Designing a minibinder against soluble cytochrome b562

The target was soluble cytochrome b562 from Gammaproteobacteria: MLSNKRPLLFAAAFALVMPTFSAQADDEPEHFEGEPSRTLEEALNNLSVYNKKLEKLLDSGMTPEKMGEVHQLTYTLENALKRIEDEVDDLAETLEEVHLASERAEDDTVMEKGKIYLDGSGKLIRE

The starting design was a 65-residue minibinder: NKLTEAEKAELDKQIREQKGMIYDAEEVLDGLIAQGASDKKIKMWQEVVAIYKGELDELKKARAQ

The two are predicted to dock like this:
Amino acid sequence: MLSNKRPLLFAAAFALVMPTFSAQADDEPEHFEGEPSRTLEEALNNLSVYNKKLEKLLDSGMTPEKMGEVHQLTYTLENALKRIEDEVDDLAETLEEVHLASERAEDDTVMEKGKIYLDGSGKLIRE
Amino acid sequence: NKLTEAEKAELDKQIREQKGMIYDAEEVLDGLIAQGASDKKIKMWQEVVAIYKGELDELKKARAQ
């Protein structure tokens, strides 16, 4: 079964990516990409700042001006969530390595990968 | 007040980004029409497109300074 139609993040990511082969891209508009999130720290900061902006927009009825602002700021939120997802996926992979090494009694691997996991996951534990 | 080269580059970036926002918004609108969305939803996105185009006009005016 293809996707279950979880729509927004999926559709925005796929629908807005332009092919790199478009040689005449100079005359074609580029889609808006929002603020980048190049590191986990940048992603968490963007999430915090832009969530506050979104919260204010949701405090009252939706006007076209607010809808445009929501549309624009959600590109940045999507970038931040994608970075966090990628970083969490990397942590899960490292943790799986620790788990499998423990089953194989590979002491050195458990110690090394365990410390890498703690360092990476500690970045998610803010303060 | 004349624009510096850095200000020109920033405005050119913003103009490109605004054109992309218009393109994306027009695709949203086209999708709503194709899906037979309510008049209210279609009007909402028609107005978003109009706002983005007005903002593009303002950026172009600033760039032409």

All structures and outcomes here were computed predictions, not laboratory measurements.

Trial 1. R16E+E27Q+V48F changed both helices of the starting design, the current lead, whose residues had no dependable contacts because it could not be placed reliably on the target. The variant was predicted to be a poorer binder. Its placement was also uncertain, so contacts offered no explanation, and the edits were dropped.

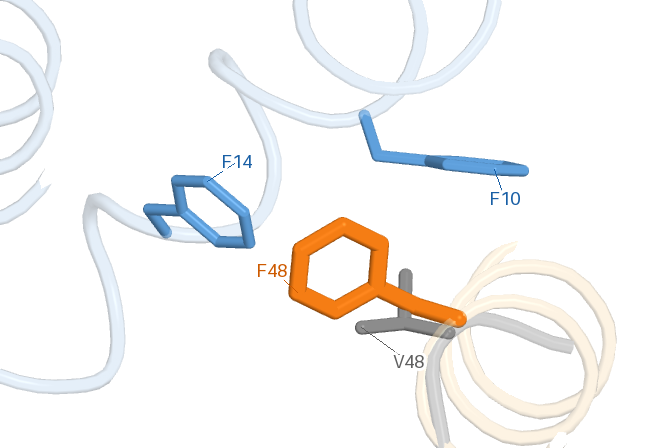
V48F near target F10 and F14, with the old binder laid onto the new pose; in the close-ups the old side chain is gray, the new one orange and target residues blue. The close-ups each come from a single predicted structure, whose polar contacts are dashed; some don't hold up in repeat predictions, and the text doesn't count them.

Trial 2. D24N+E27Y replaced two acidic residues in binder helix 1, neither with a known partner. The variant was expected to grip the target about as tightly as the current lead. Removing two negative charges still produced no definite binding mode, and the starting design was retained.

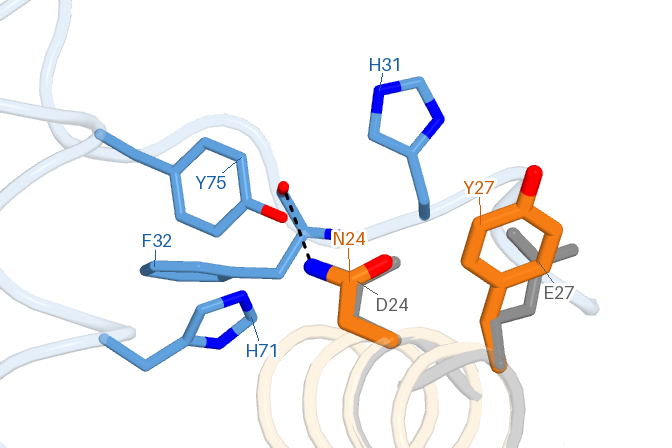
D24N+E27Y with target H31, F32, H71 and Y75, the old binder laid onto the new pose.

Trial 3. R16W+M21L changed two more helix 1 residues that lacked established contacts. In the prediction, the binder appeared to hold the target far more tightly, and it became the current lead. It now had a defined position: W16 lay against target loop residues D27, E28 and P29, and L21 against target F32 and Q72. A broad indole suits a proline ring, and leucine suits phenylalanine, but this trial could not divide the credit between them.

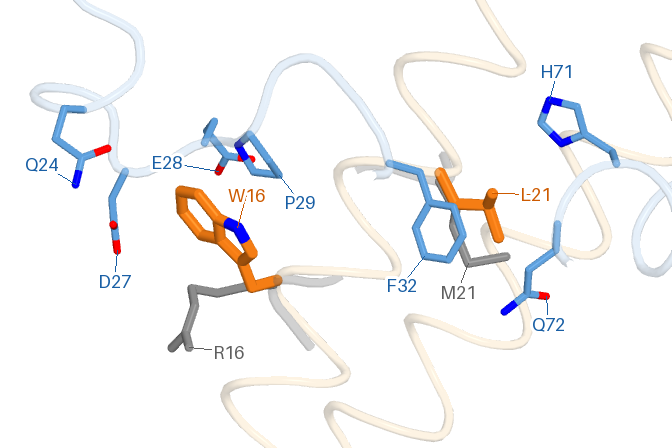
R16W+M21L with target D27, E28, P29, F32 and Q72.

Trial 4. M44N altered a helix 2 methionine that rested on target T63, P64 and M67. The computed verdict was reduced binding, and M44 was kept. N44 only grazed target P64, while binder W45 and V48 both lost contact with target M67. The short, polar amide probably could not fill the space that had held this hydrophobic cluster together.

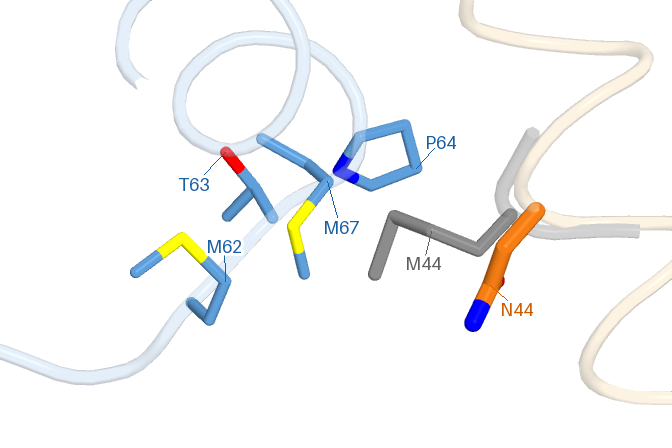
M44N with target M62, T63, P64 and M67.

Trial 5. L21Y put an aromatic residue in place of the leucine touching target F32 and Q72. The predicted interaction suffered severely, and the edit was rejected. The variant had no reliable placement. Tyrosine's long, rigid side chain may have been too large for the space that leucine occupied.

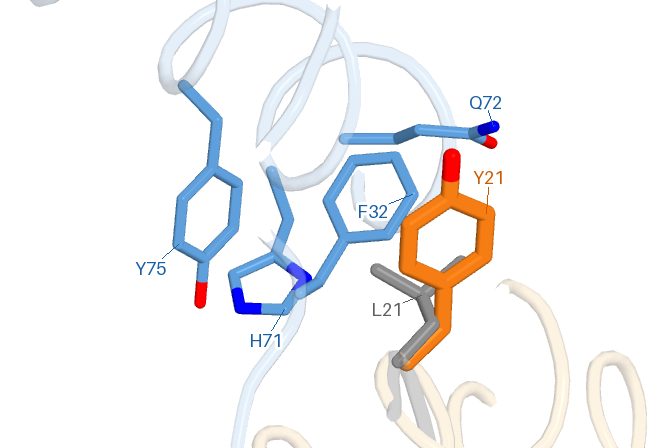
L21Y laid onto the earlier design's pose, with target F32, H71, Q72 and Y75.

Trial 6. D24N changed a helix 1 aspartate that lay against target H31 and hydrogen-bonded to the target's F32 backbone and to its Y75. Introducing it greatly decreased predicted affinity, so D24 stayed. The binding mode became uncertain. Asparagine is similar in size but loses the charge and exchanges an acceptor oxygen for a donor group, which suggested that the site needed the carboxylate. The same edit had seemed harmless in trial 2, probably because there was no settled interface to disrupt.

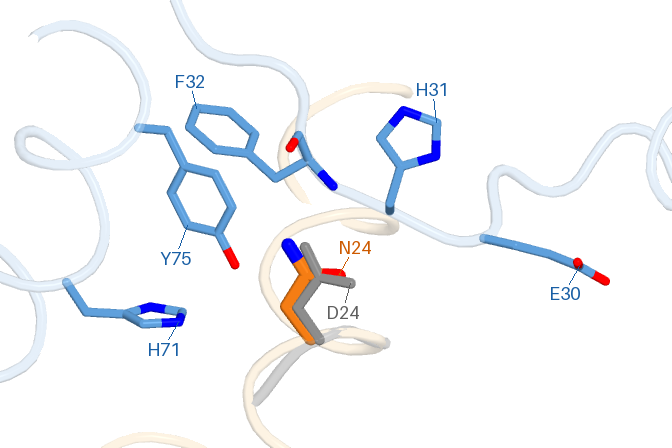
D24N laid onto the earlier design's pose, with target H31, F32, H71 and Y75.

Trial 7. L21M+D24A restored methionine beside target F32 and Q72 and shortened the aspartate that engaged target H31, F32 and Y75. The variant was predicted to be a much poorer binder than the current lead and was discarded. No dependable complex emerged. Alanine cannot make the aspartate's side-chain hydrogen bonds, which could have explained the result alone, leaving the effect of L21M unknown.

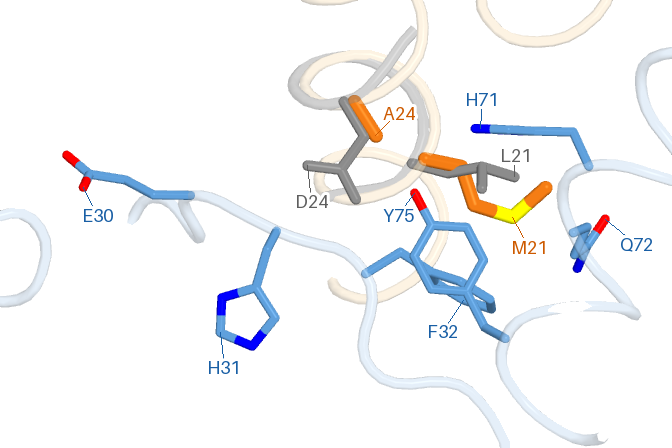
L21M+D24A laid onto the earlier design's pose, with target H31, F32, Q72 and Y75.

Trial 8. E47L+I51T changed two helix 2 residues that touched target P64, with I51 also reaching target E65. The binder was expected to grip far more loosely, and neither edit was kept. It could no longer be positioned with confidence. Smaller, more polar threonine may have covered the proline poorly, or leucine may have fitted badly at position 47.

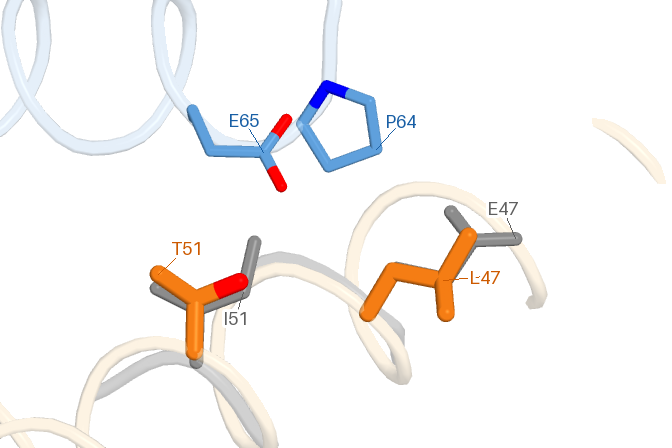
E47L+I51T with target P64 and E65.

Trial 9. E17D removed one methylene group from a helix 1 glutamate lying against target F32. The modelled binder appeared to bind more tightly and became the current lead. D17 still touched target F32, so the contacts did not explain the gain. A shorter, less flexible side chain may simply have been easier to accommodate.

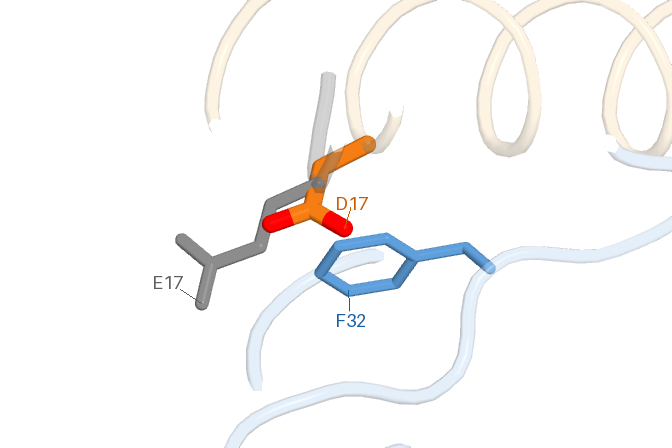
E17D with target F32.

Trial 10. Y23F+D24E+E47I changed the tyrosine against target E30, the aspartate bonded to target F32 and Y75, and the glutamate on target P64. The predicted verdict was sharply reduced binding, and all three edits were dropped. The variant found no well-defined position. Glutamate preserved the charge at position 24, but its extra length may have misplaced the carboxylate, although either other edit could have contributed.

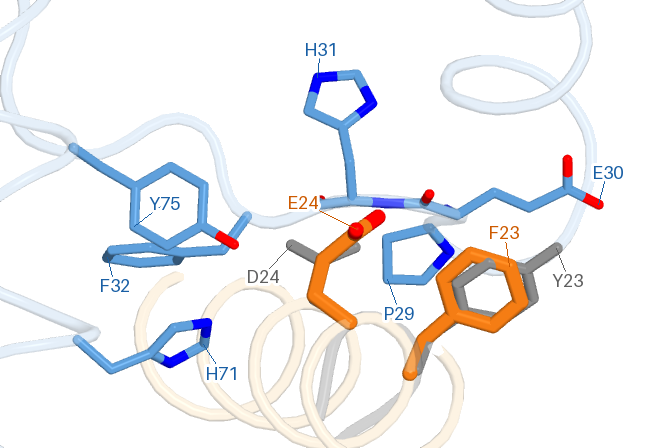
Y23F+D24E, from Y23F+D24E+E47I, laid onto the earlier design's pose with target E30, H31, F32 and Y75.

Trial 11. K2N+Y23I+A25G changed a loop lysine with no persistent target contact and two helix 1 residues: Y23, on target E30, and A25, which brushed target H71. The computed interaction benefited, and this variant became the current lead. I23 now rested on target P29, while N2 remained uninvolved and G25 still only skimmed target H71. Nonpolar packing between isoleucine and proline was a plausible cause, but the three edits were not separated.

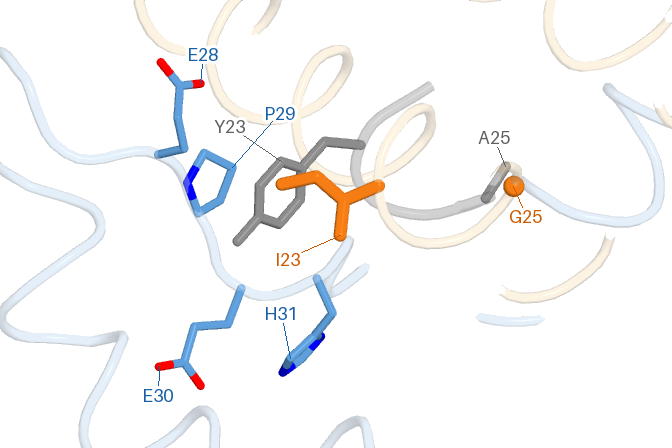
Y23I+A25G, from K2N+Y23I+A25G, with target E28, P29, E30 and H31.

Trial 12. G20A+V48F+Y52L changed a glycine in light contact with target P29, H31 and F32, and a valine on target P64 and M67. It also replaced a tyrosine that lay against target G68 and H71, hydrogen-bonding to the G68 backbone and to H71. Introducing these edits greatly lowered predicted affinity, and they were rejected. The binder's placement became unreliable. Leucine lacked the tyrosine's hydroxyl, and added bulk at positions 20 and 48 may have crowded the target; any of these could have been responsible.

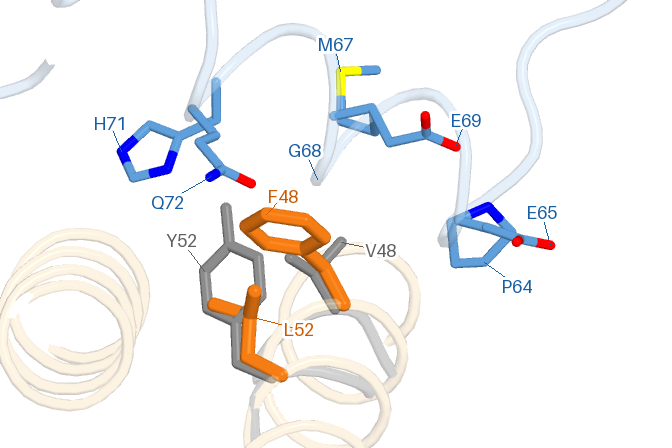
V48F+Y52L, from G20A+V48F+Y52L, laid onto the earlier design's pose with target P64, M67, G68 and H71.

Trial 13. W16R returned the tryptophan on target D27, E28 and P29 to the original arginine. The variant was predicted to be a far poorer binder, so W16 remained. R16 made only a glancing contact with target D26, and binder K19 lost its packing against target P29. Although this target loop is acidic, a positive charge apparently could not replace a broad aromatic surface. This single edit supported a major role for R16W in trial 3.

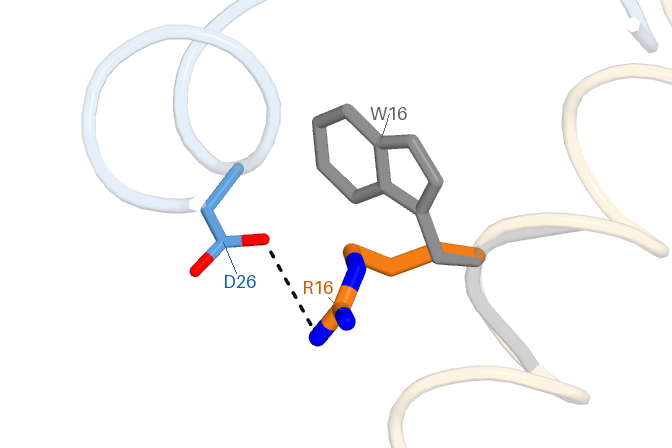
W16R near target D26, with the old binder laid onto the new pose.

Trial 14. D17N+L21T+V28A changed three helix 1 residues. D17 touched target F32 and sat near the like charge of target E35, L21 contacted target F32 and Q72, and V28 brushed target H71. The variant was expected to grip much more loosely than the current lead and was set aside. N17 kept the F32 contact without the charge, T21 packed against and hydrogen-bonded to Q72 but no longer reached F32, and A28 had no lasting contact. Binder D24 and Y52 gained packing against target Y75 and Q72, respectively. These additions may have been worth less than leucine's hydrophobic contact with F32, though the edits could not be judged individually.

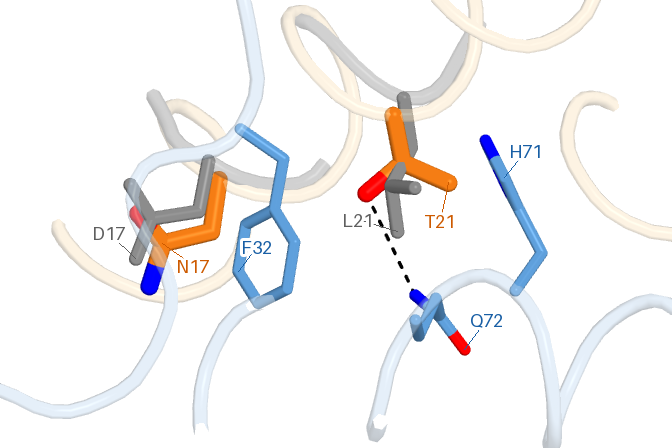
D17N+L21T, from D17N+L21T+V28A, with target F32, H71 and Q72.

Trial 15. K8A+K61A removed one lysine from each binder helix, neither in regular contact with the target. In the prediction, the binder appeared to bind about as tightly, and the current lead was retained. The binder shifted on the target, but the alanines also made no sustained contacts, suggesting that these side chains mattered little to the interface.

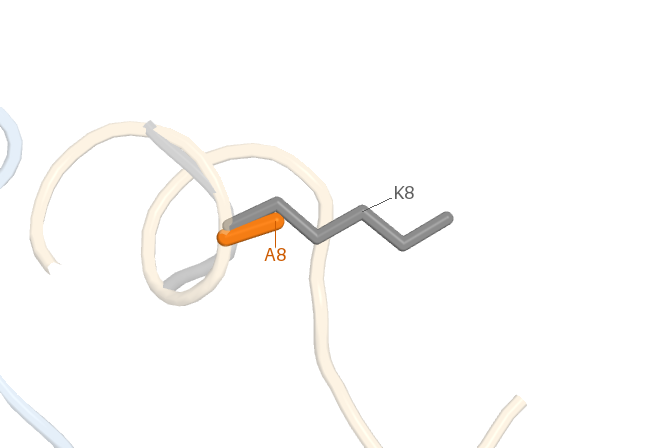
K8A, from K8A+K61A, with the old binder laid onto the new pose and no target residue close enough to be drawn.

Trial 16. E47A shortened the helix 2 glutamate that touched target P64. The computed verdict was essentially unchanged binding, and the edit was not adopted. A47 still met the proline, so the contact probably depended on the atoms nearest the backbone, with little need for the charge. Losing this carboxylate was therefore an unlikely explanation for trials 8 and 10, although leucine and isoleucine might have fitted poorly there.

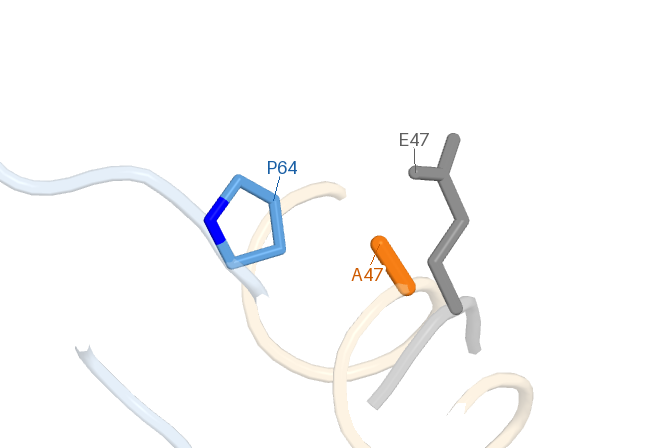
E47A with target P64.

Trial 17. W16R+D17E restored two starting residues, replacing the tryptophan on target D27, E28 and P29 and the aspartate beside target F32 and E35. The predicted interaction suffered badly, and the current lead stood. The binder moved, with E17 still touching target F32 and R16 left without a steady partner. The result agreed with trials 9 and 13, each of which had favored the residue removed here.

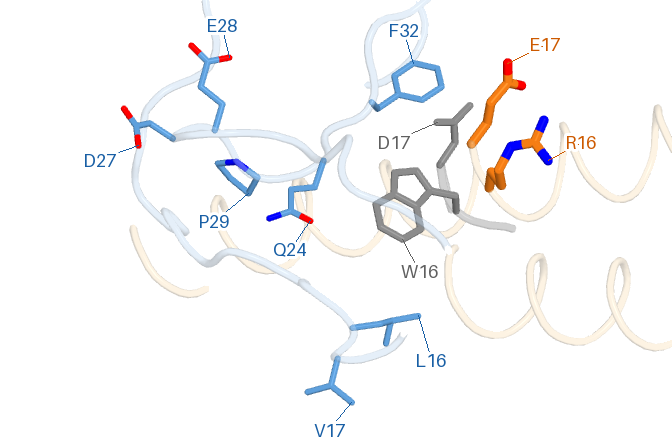
W16R+D17E with target D27, E28, P29 and F32.

Trial 18. K19R+G25P+I51L changed a lysine that lay on target E28 and P29 and formed a salt bridge with E28, the glycine skimming target H71, and the isoleucine on target P64 and E65. Introducing them greatly decreased predicted affinity, and they were not kept. R19 retained only P29, P25 had no stable contact, and L51 kept both partners. As the binder shifted, its I23, V28 and Y52 gained interactions with target H31, H71 and Q72, respectively. However, binder K13 lost its salt bridge to target E35, D17 lost target F32, and D24 lost its hydrogen bond to the F32 backbone. Proline may have distorted helix 1 beside D24, but its effect was not isolated.

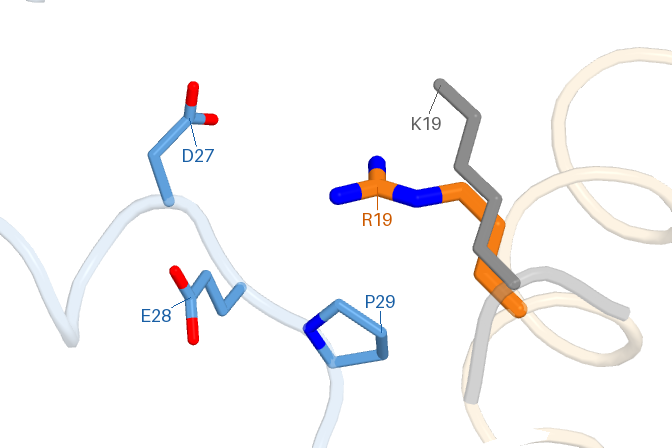
K19R, from K19R+G25P+I51L, with target D27, E28 and P29, the old binder laid onto the new pose.

The best design overall came from trial 11. It carried K2N+R16W+E17D+M21L+Y23I+A25G, had a confidently modelled interface, and was predicted to bind far better than the start.

Its sequence was: NNLTEAEKAELDKQIWDQKGLIIDGEEVLDGLIAQGASDKKIKMWQEVVAIYKGELDELKKARAQ

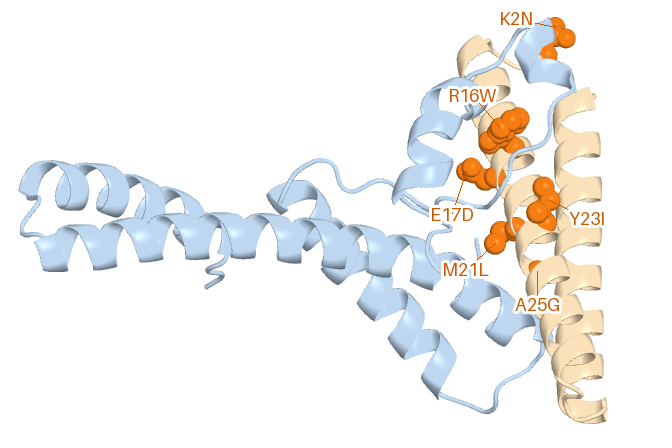
The whole final complex, with the target pale blue, the binder pale orange and side chains that differ from the start shown as orange spheres.

The predictions favored a binder that engaged the target loop from D27 to E35 with helix 1, and the target surface from T63 to H71 with helix 2. On helix 1, single edits supported a broad aromatic at W16 over target P29, a medium-sized aliphatic at L21 beside target F32, and a short carboxylate at D24 to bond with the target's F32 backbone and Y75. Aspartate was preferred to glutamate at binder position 17. Binder I23 on target P29, and the salt bridges from binder K13 and K19 to target E35 and E28, accompanied the best design but were not tested alone.

On helix 2, the predictions favored a long hydrophobic side chain at M44, within a cluster with binder W45, V48 and I51 around target P64 and M67. Binder Y52 supplied hydrogen bonds to target G68 and H71, although its importance was inferred only from contacts and a combined edit. Binder positions 8, 47 and 61 tolerated alanine.

The predictions most clearly disfavored arginine at binder position 16, tyrosine at 21, and asparagine at 24 or 44. Combined edits also cautioned against added bulk at 20 or 48, a small polar residue at 21 or 51, and proline within helix 1. Despite the target's acidic loop, close packing and precisely placed hydrogen bonds appeared to count for more than added positive charge.